Side-chain swaps in an antibody against a PemK/MazF toxin

The target was a PemK/MazF family toxin from a type II toxin-antitoxin system of Micrococcales. Its site consisted mostly of loops, with a little helix and strand, and mixed charged side chains with nonpolar ones.

Target sequence: MRAVPNNVAENGDVYRVHRDATLDGDDTKTSRPVVCVSMSPHDPVAWKGLPRITTTSMPGDLPSPATPDMPFTRDGHWTLRFLRAVRKDLTGDPALCSFLGTLSEPAKTEALKYYRGRNGTAAG

Starting antibody Fv: VH: EVQLVQSGAEVKKPGESLRISCKGSGYSFTGSFISWVRQMPGKGLEWMGRILPRSSIINYSPSFQGHVTLSADKSISTAYLQWSSLKASDTAIYYCARYSIKSRTVRVSWGQGTLVTVSS VL: DIQMTQSPSSLSASVGDRVTITCRASQSISYFLNWYQQKPGKAPKLLIYAASFLQSGVPSRFSGRLSGTDFTLTISSLQPEDFATYYCQQSLSAGRTFGQGTKVEIK

Predicted starting complex, target first:
């Protein structure tokens, strides 16, 4: 059964996520933006997201320039290197997750393709 | 192994203060919520509130807001439930609990419970 | 705050019976609902999370189902160790409210 999307991330949604709202737990920053790239009803506990990093980019990161449609003050990048599992049951707690907006096109499609392309990029 | 060890039973009179404790071990204390649950004699479970020790994020049930105080001491991995002035209706067993998710497996660890008796 | 209305408050059943317990949320909570079992003098035990997923070690005779804001716990064939009190708990909001409980007693 499809959940009503109140307090539930959808693909392309961006949340500022407290590190304790994730299953991975090791982030040195208290919180950072995370774009939802895999919201699956087959995972009862978490959605997958790309964290946004504003430090030095690494090969394979996806550019995320600051634009007026998102509350980003600096250019950054989305990265698969630190893919996040964000707890679905904490996404609706504003002390832990705050909704920042939904990526507009083409950024939304690029983020989803970036995530899916990593799963298939090992052509060897 | 995850353990939550609560302080011992208490017998108190109305108007007295009390603080009971819940000491966690076997996990990252500061990054996990500790919840408190009341169970009055012969009654059901009542969620009272929770605390995230790292950031002192606290959520109270509306029924308990202003009636109890949650706190934590990170240096000794201990969460506290506190009353400034006990009432006879506070007589109950109090549990602490940790809800955790690891490798898509949900686990809930419970303390053994603390019986608090408040009577004249 | 989200209220969880659980029914019945008690029931009597025999070993082998099919038992169904219902919990209704006062507003949509999606599938964010847990079921717990509690035996006298013991802390509760998680049975089911996310409405329908069995916790590790829970027998397959337990199942959970949802329809809208209605949630059910079913025990397909009651065993002697299943006589206990059962609670639902919403896990969507920070309030994490319990239902009132259902006591399952031996007939």
């Amino acid at each position: 059964m499809r959940a009503v999307p109140n307090n539930v991330a959808e693909n392309g949604d961006v949340y500022r996520v407290h590190r304790d709202a994730t299953l991975d737990g090791d982030d040195t920053k208290t919180s950072r933006p995370v774009v939802c790239v895999s919201m699956s009803p087959h995972d009862p506990v978490a959605w997958k997201g790309l964290p946004r990093i504003t430090t030095t980019s690494m090969p394979g990161d996806l550019p995320s320039p600051a634009t007026p449609d998102m509350p980003f003050t600096r250019d950054g990048h989305w990265t698969l290197r630190f893919l996040r599992a964000v707890r679905k049951d904490l996404t609706g707690d504003p002390a832990l997750c705050s909704f920042l907006g939904t990526l507009s096109e083409p950024a939304k499609t690029e983020a989803l393709k970036y995530y899916r392309g990593r799963n298939g990029t090992a052509a060897g | 192994e995850v353990q939550l060890v609560q302080s011992g039973a208490e017998v108190k009179k109305p108007g007295e203060s009390l603080r009971i404790s819940c000491k966690g071990s076997g996990y990252s204390f500061t990054g996990s919520f500790i919840s408190w649950v009341r169970q009055m004699p012969g009654k059901g479970l009542e969620w009272m509130g929770r605390i995230l020790p790292r950031s002192s994020i606290i959520n109270y049930s509306p029924s308990f807001q202003g009636h109890v105080t949650l706190s934590a001491d990170k240096s000794i991995s201990t969460a506290y439930l506190q009353w400034s002035s006990l009432k006879a209706s506070d007589t109950a067993i109090y549990y602490c609990a940790r809800y955790s998710i690891k490798s898509r497996t949900v686990r809930v660890s419970w303390g053994q419970g603390t019986l608090v008796t408040v009577s004249s | 705050d989200i209220q969880m209305t659980q029914s019945p408050s008690s029931l009597s059943a025999s070993v082998g019976d099919r038992v169904t317990i219902t919990c209704r949320a006062s507003q949509s909570i999606s599938y964010f609902l847990n079921w717990y079992q509690q035996k006298p003098g013991k802390a509760p035990k998680l049975l089911i999370y996310a409405a329908s997923f069995l916790q590790s070690g829970v027998p397959s005779r337990f199942s959970g189902r949802l329809s809208g804001t209605d949630f059910t716990l079913t025990i397909s064939s009651l065993q002697p160790e299943d006589f206990a009190t059962y609670y639902c708990q919403q896990s969507l909001s920070a309030g994490r409210t319990f239902g009132q409980g259902t006591k399952v007693e031996i007939k």

All structures here were predicted, and every verdict on binding came from computation rather than measurement. Each mutant was built on the incumbent, the best design up to that point, and compared with it. Numbering is sequential along each chain. Antibody residues are marked heavy or light, and unmarked residues belong to the target.

The first swap was heavy Y99D, in CDR-H3, where the tyrosine lay against Arg87. The mutant was predicted to bind more avidly than the starting design. The aspartate formed a salt bridge with Arg87, which probably outweighed its nearness to Asp89 and some lost packing elsewhere. This mutant became the incumbent.

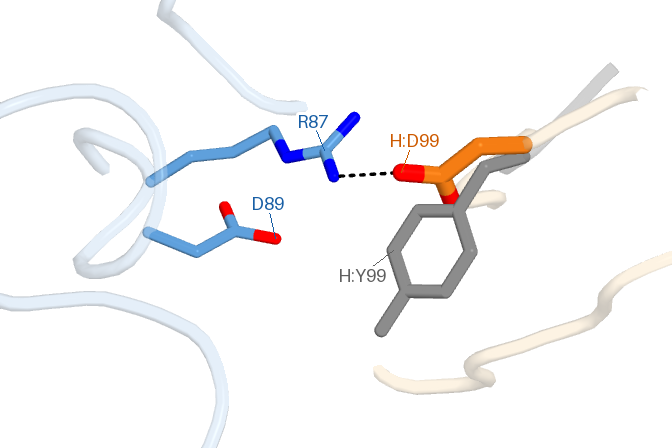
Heavy Y99D beside Arg87 and Asp89, with the old side chain gray, the new one orange and target residues blue. The close-ups each come from a single predicted structure, whose polar contacts are dashed; the description keeps to bonds found in a majority of the models.

Heavy L52D/R54K altered CDR-H2, where the leucine packed against Asp20 and the arginine bridged to Asp20 while touching the like-charged Arg19. The pair made a far poorer predicted binder, with no dependable placement on the target. A carboxylate beside Asp20 may have been repelled, although the swaps were not tested separately.

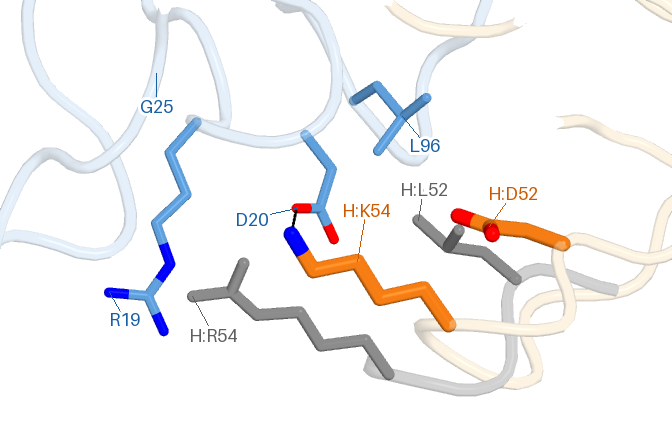
Heavy L52D/R54K with Arg19, Asp20, Gly25 and Leu96.

Light S30T replaced a CDR-L1 serine that grazed Val8. The model expected binding to hold. Threonine also only grazed Val8, so its extra methyl group apparently found little to do. The incumbent was kept.

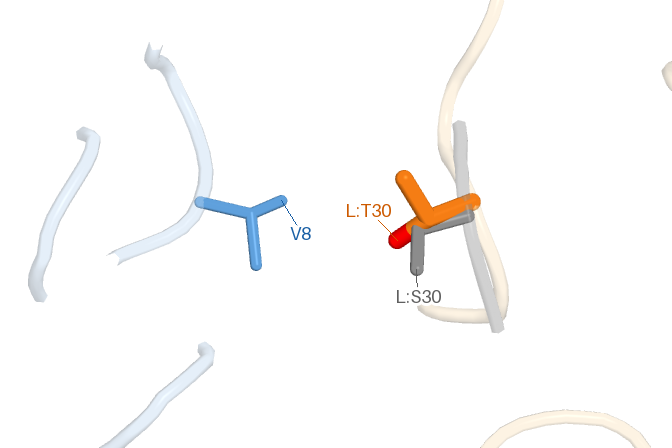
Light S30T beside Val8.

Heavy F33H/light F32A removed two phenyl rings, the heavy one resting on Leu90 and Leu96 and the light one on Lys88 and Asp89. Predicted target engagement dropped sharply, and the complex could not be modelled reliably. Histidine is more polar and alanine much smaller, so either could have cost nonpolar packing.

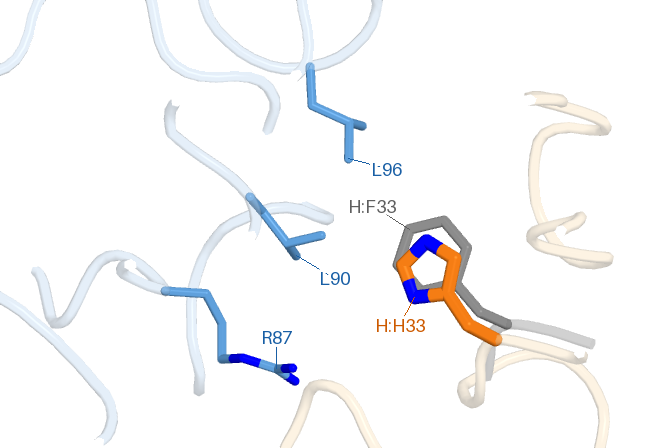
Heavy F33H with Arg87, Leu90 and Leu96.

Light F53W/S91H changed a CDR-L2 phenylalanine lying on Pro44 and a CDR-L3 serine that scarcely reached Asp89. The mutant was expected to bind about as well as the incumbent. Tryptophan covered both His42 and Pro44, and histidine hydrogen-bonded to Asp89. Heavy Ile57 left Leu96 and light Tyr31 lost packing on Lys88, however, perhaps cancelling the gains. Neither swap was kept.

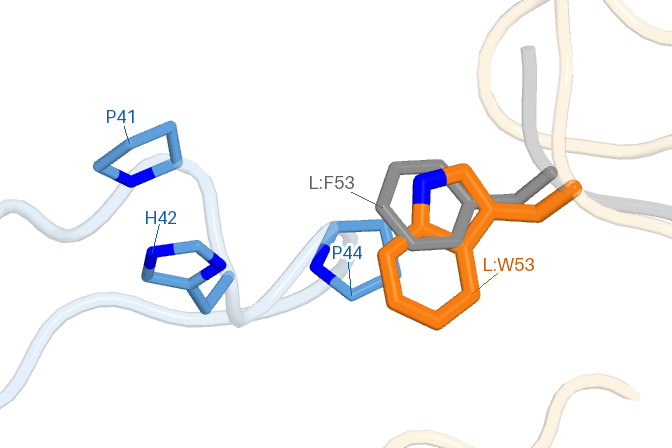
Light F53W with Pro41, His42 and Pro44.

Heavy I101L/light F53K replaced the CDR-H3 isoleucine touching Val45 and Arg87, along with the ring on Pro44. The result was a poorer predicted binder. Leucine lay against Asp20 instead, while lysine still reached Pro44. A flexible, charged chain may cover proline less well than a ring does, but the leucine could also have been responsible.

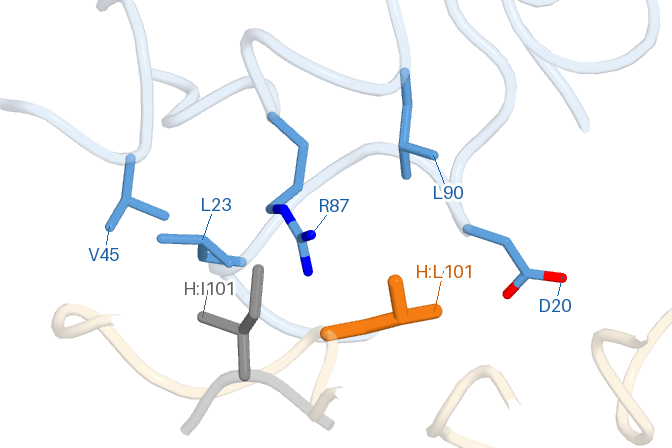
Heavy I101L with Asp20, Leu23, Val45, Arg87 and Leu90.

Heavy R54H/I101Q exchanged the arginine paired with Asp20 and the isoleucine on Val45 and Arg87. The model expected binding to fall steeply, and it found no trustworthy pose. Histidine, being short and mostly neutral, probably could not sustain the salt bridge, while glutamine put a polar group where hydrocarbon had packed.

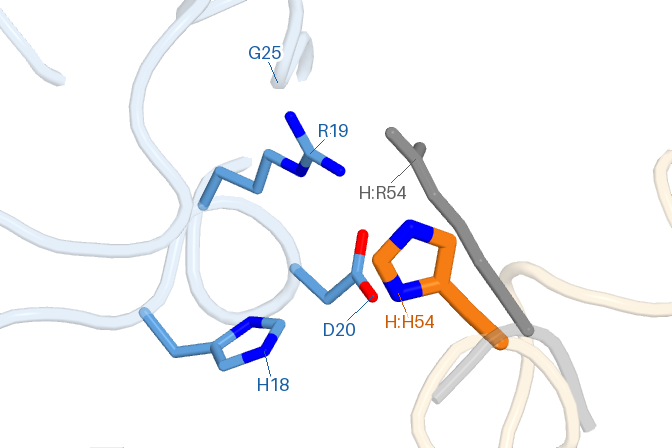
Heavy R54H laid onto the incumbent's pose, with His18, Arg19, Asp20 and Gly25.

Heavy R54Y/R104S replaced the same Asp20 partner and a CDR-H3 arginine that lay on Leu23, near Lys48. Computed engagement was greatly reduced, and the antibody's position was uncertain. Any relief from repulsion by Arg19 and Lys48 seemed insufficient to pay for removing a salt-bridging charge and a long packing side chain.

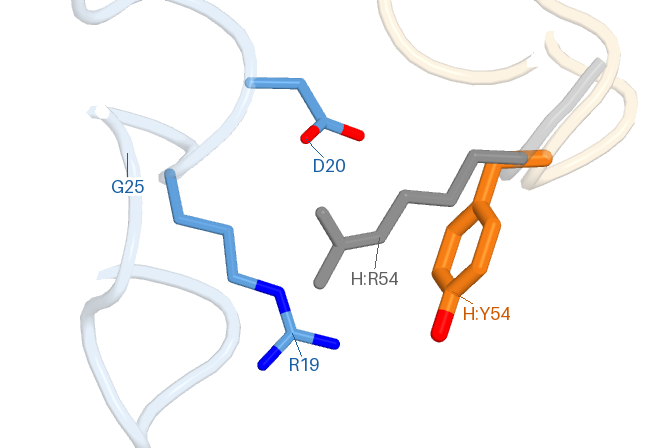
Heavy R54Y laid onto the incumbent's pose, with Arg19, Asp20 and Gly25.

Heavy I101E/S103F changed the isoleucine on Val45 and Arg87 and a serine that brushed Leu23. The mutant was predicted to bind far less avidly, and no convincing complex emerged. Although glutamate can pair with arginine, its charge may have been ill suited to the surroundings of Val45 and Asp20. The bulky phenylalanine could also have crowded the loop.

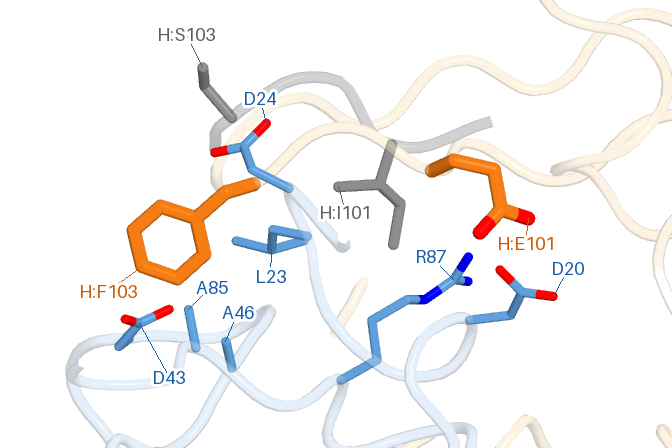
Heavy I101E/S103F laid onto the incumbent's pose, with Asp20, Leu23, Asp24, Asp43, Ala46, Ala85 and Arg87.

Heavy R54L/light Y49R swapped the arginine bridging to Asp20 and a framework tyrosine on Pro44. This made a much poorer predicted binder, again without a reliable pose. Every mutant lacking a positive charge at heavy 54 had now fared badly, which suggested a need for that charge, though each carried a second swap.

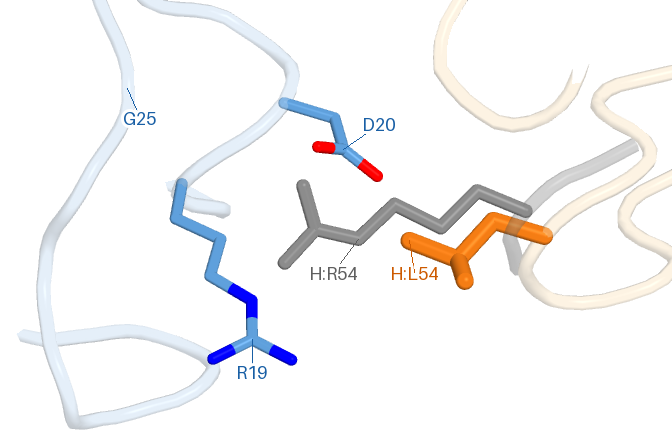
Heavy R54L laid onto the incumbent's pose, with Arg19, Asp20 and Gly25.

Light A50Y/F53M altered two CDR-L2 residues that both touched Pro44. The model expected binding to stay level. Tyrosine covered Pro44 and Val45, methionine made no lasting contact, and the pose shifted. Heavy Lys102 gained hydrogen bonds to the backbone of Arg19 and Thr22, but heavy Asp99 lost its bridge to Arg87 and heavy Phe33 left Leu96. The trade seemed even, and the incumbent stayed.

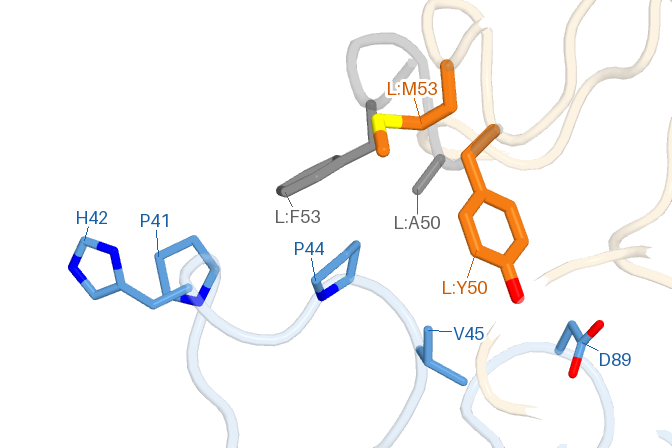
Light A50Y/F53M with Pro41, His42, Pro44, Val45 and Asp89.

Heavy I57T replaced a CDR-H2 isoleucine seated on Ala95 and Leu96. Predicted engagement was reduced. Threonine only skimmed Ala95, and new hydrogen bonds from CDR-H3 to Arg87 and Thr22 did not compensate. This lone swap suggested that the nonpolar patch needed a larger, more hydrophobic partner.

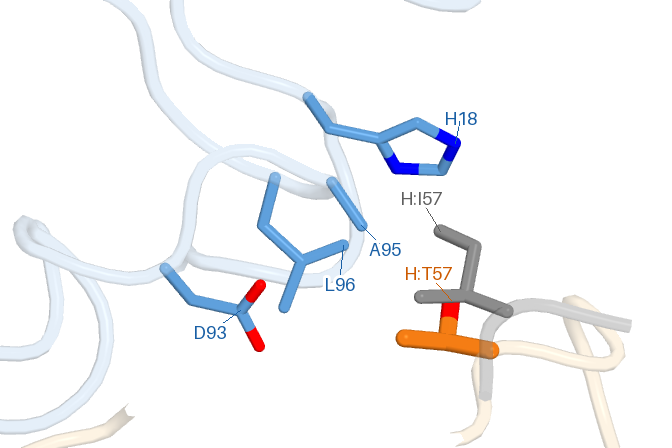
Heavy I57T with His18, Asp93, Ala95 and Leu96.

Heavy R54K/light F53Y changed the arginine between Arg19 and Asp20 and the phenylalanine on Pro44. The mutant was expected to bind more avidly than the incumbent. Lysine bridged to Asp20 and Asp26, while tyrosine stayed on Pro44 and hydrogen-bonded to the backbone of Pro41. The backbone of heavy Ser100 and Ile101 also bonded to Arg87. Each swap preserved its predecessor's chemistry while adding a polar contact, so either could have helped, and both were carried forward. Lysine's acceptance here pointed to L52D as the likelier fault in heavy L52D/R54K.

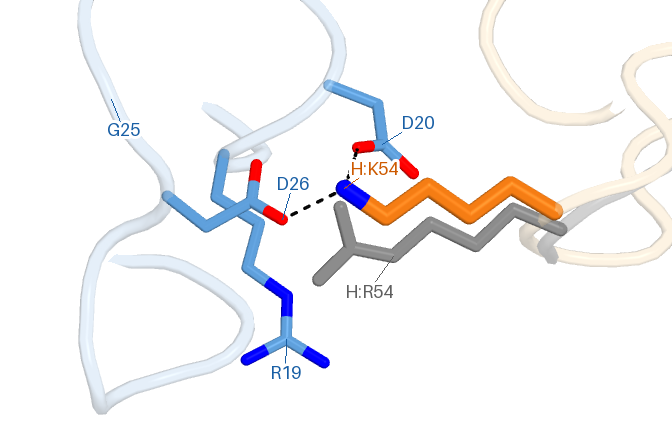
Heavy R54K with Arg19, Asp20, Gly25 and Asp26.

Heavy R104Y/light Y31R replaced an arginine that now touched Leu23 and bridged to Asp43, and a CDR-L1 tyrosine that packed against and hydrogen-bonded to Lys88. The pair made a far poorer predicted binder. The new tyrosine lay on Leu23 and Lys48 without the salt bridge, and the new arginine merely brushed Pro41. Hydrogen bonds from CDR-H3 to Arg19, Thr22 and Arg87 were lost too. These losses may explain the fall, but it could not be assigned to one swap.

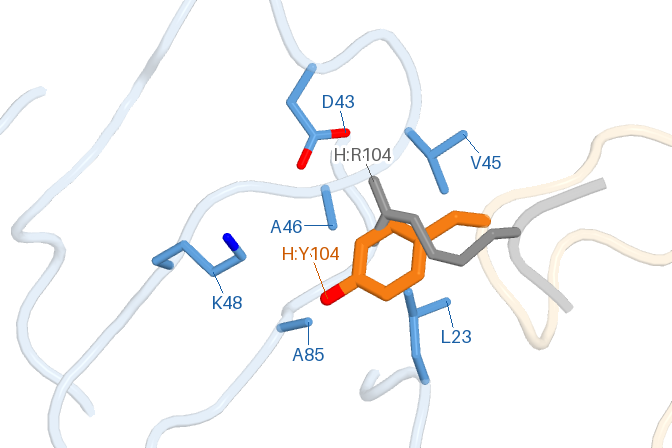
Heavy R104Y with Leu23, Asp43, Val45, Ala46, Lys48 and Ala85.

Light Y31R/F32L changed the tyrosine on Lys88 together with its neighbour, the phenylalanine on Val8, Lys88 and Asp89. The model expected binding to rise. Arginine found no consistent partner, leucine kept Lys88 and Asp89 but not Val8, and light Ala50 returned to Pro44. The contacts did not explain the gain. This mutant became the incumbent.

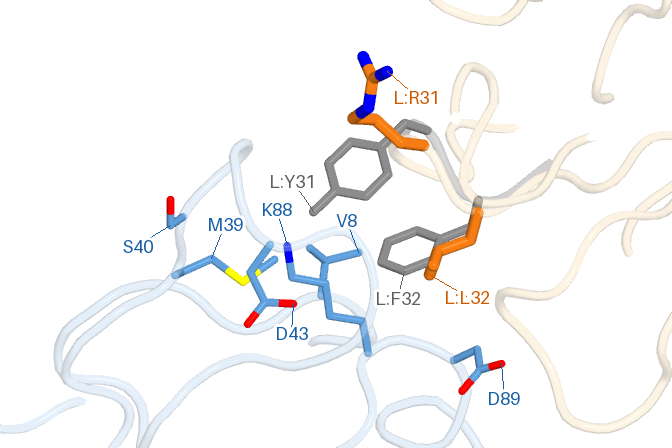
Light Y31R/F32L with Val8, Met39, Ser40, Asp43, Lys88 and Asp89.

Light L32F restored phenylalanine in place of the leucine on Lys88 and Asp89. Computed engagement was greatly reduced. The ring touched the same residues, but in CDR-L3 light Ala94 lost its packing on Asp93 and light Arg96 its packing on Asp89. With arginine at light 31, the smaller leucine perhaps let that loop sit closer. The combination of light Arg31 and Phe32 had also been present in heavy R104Y/light Y31R, and may have contributed to its fall. Leucine was retained.

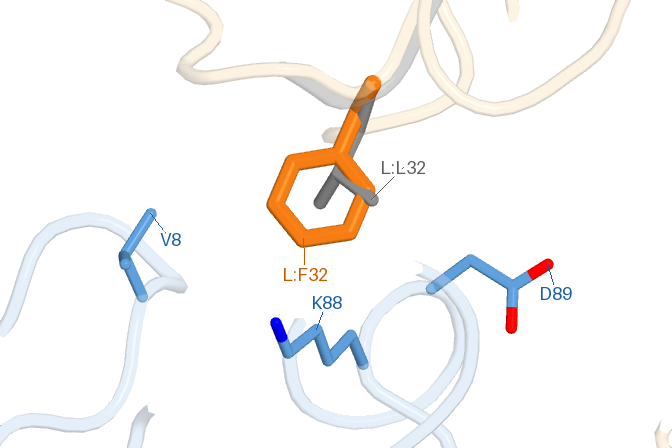
Light L32F with Val8, Lys88 and Asp89.

The best design overall carried heavy R54K/Y99D and light Y31R/F32L/F53Y. It was predicted to bind far better than the starting antibody, and its interface was modelled with confidence.

Final antibody Fv: VH: EVQLVQSGAEVKKPGESLRISCKGSGYSFTGSFISWVRQMPGKGLEWMGRILPKSSIINYSPSFQGHVTLSADKSISTAYLQWSSLKASDTAIYYCARDSIKSRTVRVSWGQGTLVTVSS VL: DIQMTQSPSSLSASVGDRVTITCRASQSISRLLNWYQQKPGKAPKLLIYAASYLQSGVPSRFSGRLSGTDFTLTISSLQPEDFATYYCQQSLSAGRTFGQGTKVEIK

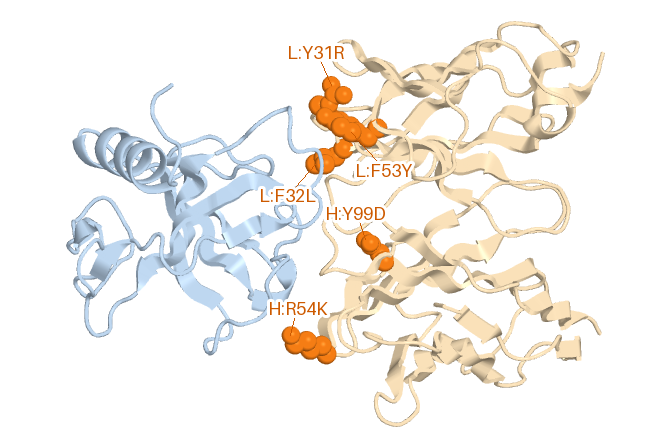
The whole final complex, with the target pale blue, the antibody pale orange and side chains that differ from the start as orange spheres.

The predictions favored matched charges: an aspartate at heavy 99 for Arg87, and a positive side chain at heavy 54, lysine in the best design, for Asp20. Heavy Arg50 and light Arg96, never varied, paired with Asp93 and Asp89. Nonpolar packing came from heavy Phe33 and Ile57 around Leu96, and from heavy Leu52 and Ile101 beside Asp20, while the CDR-H3 backbone bonded to Arg87. Pro44 suited an aromatic cover from light Tyr49 and Tyr53. Against Lys88 and Asp89, light 32 was better as leucine than phenylalanine, at least beside light Arg31.

The predictions argued against threonine at heavy 57 and, less directly because the swaps came in pairs, against an acid at heavy 52, a neutral residue at heavy 54, polar residues at heavy 33 or 101, alanine at light 32, and the loss of heavy Arg104. Extra bulk at light 30, 50 or 91 brought no predicted gain in the mutants tried.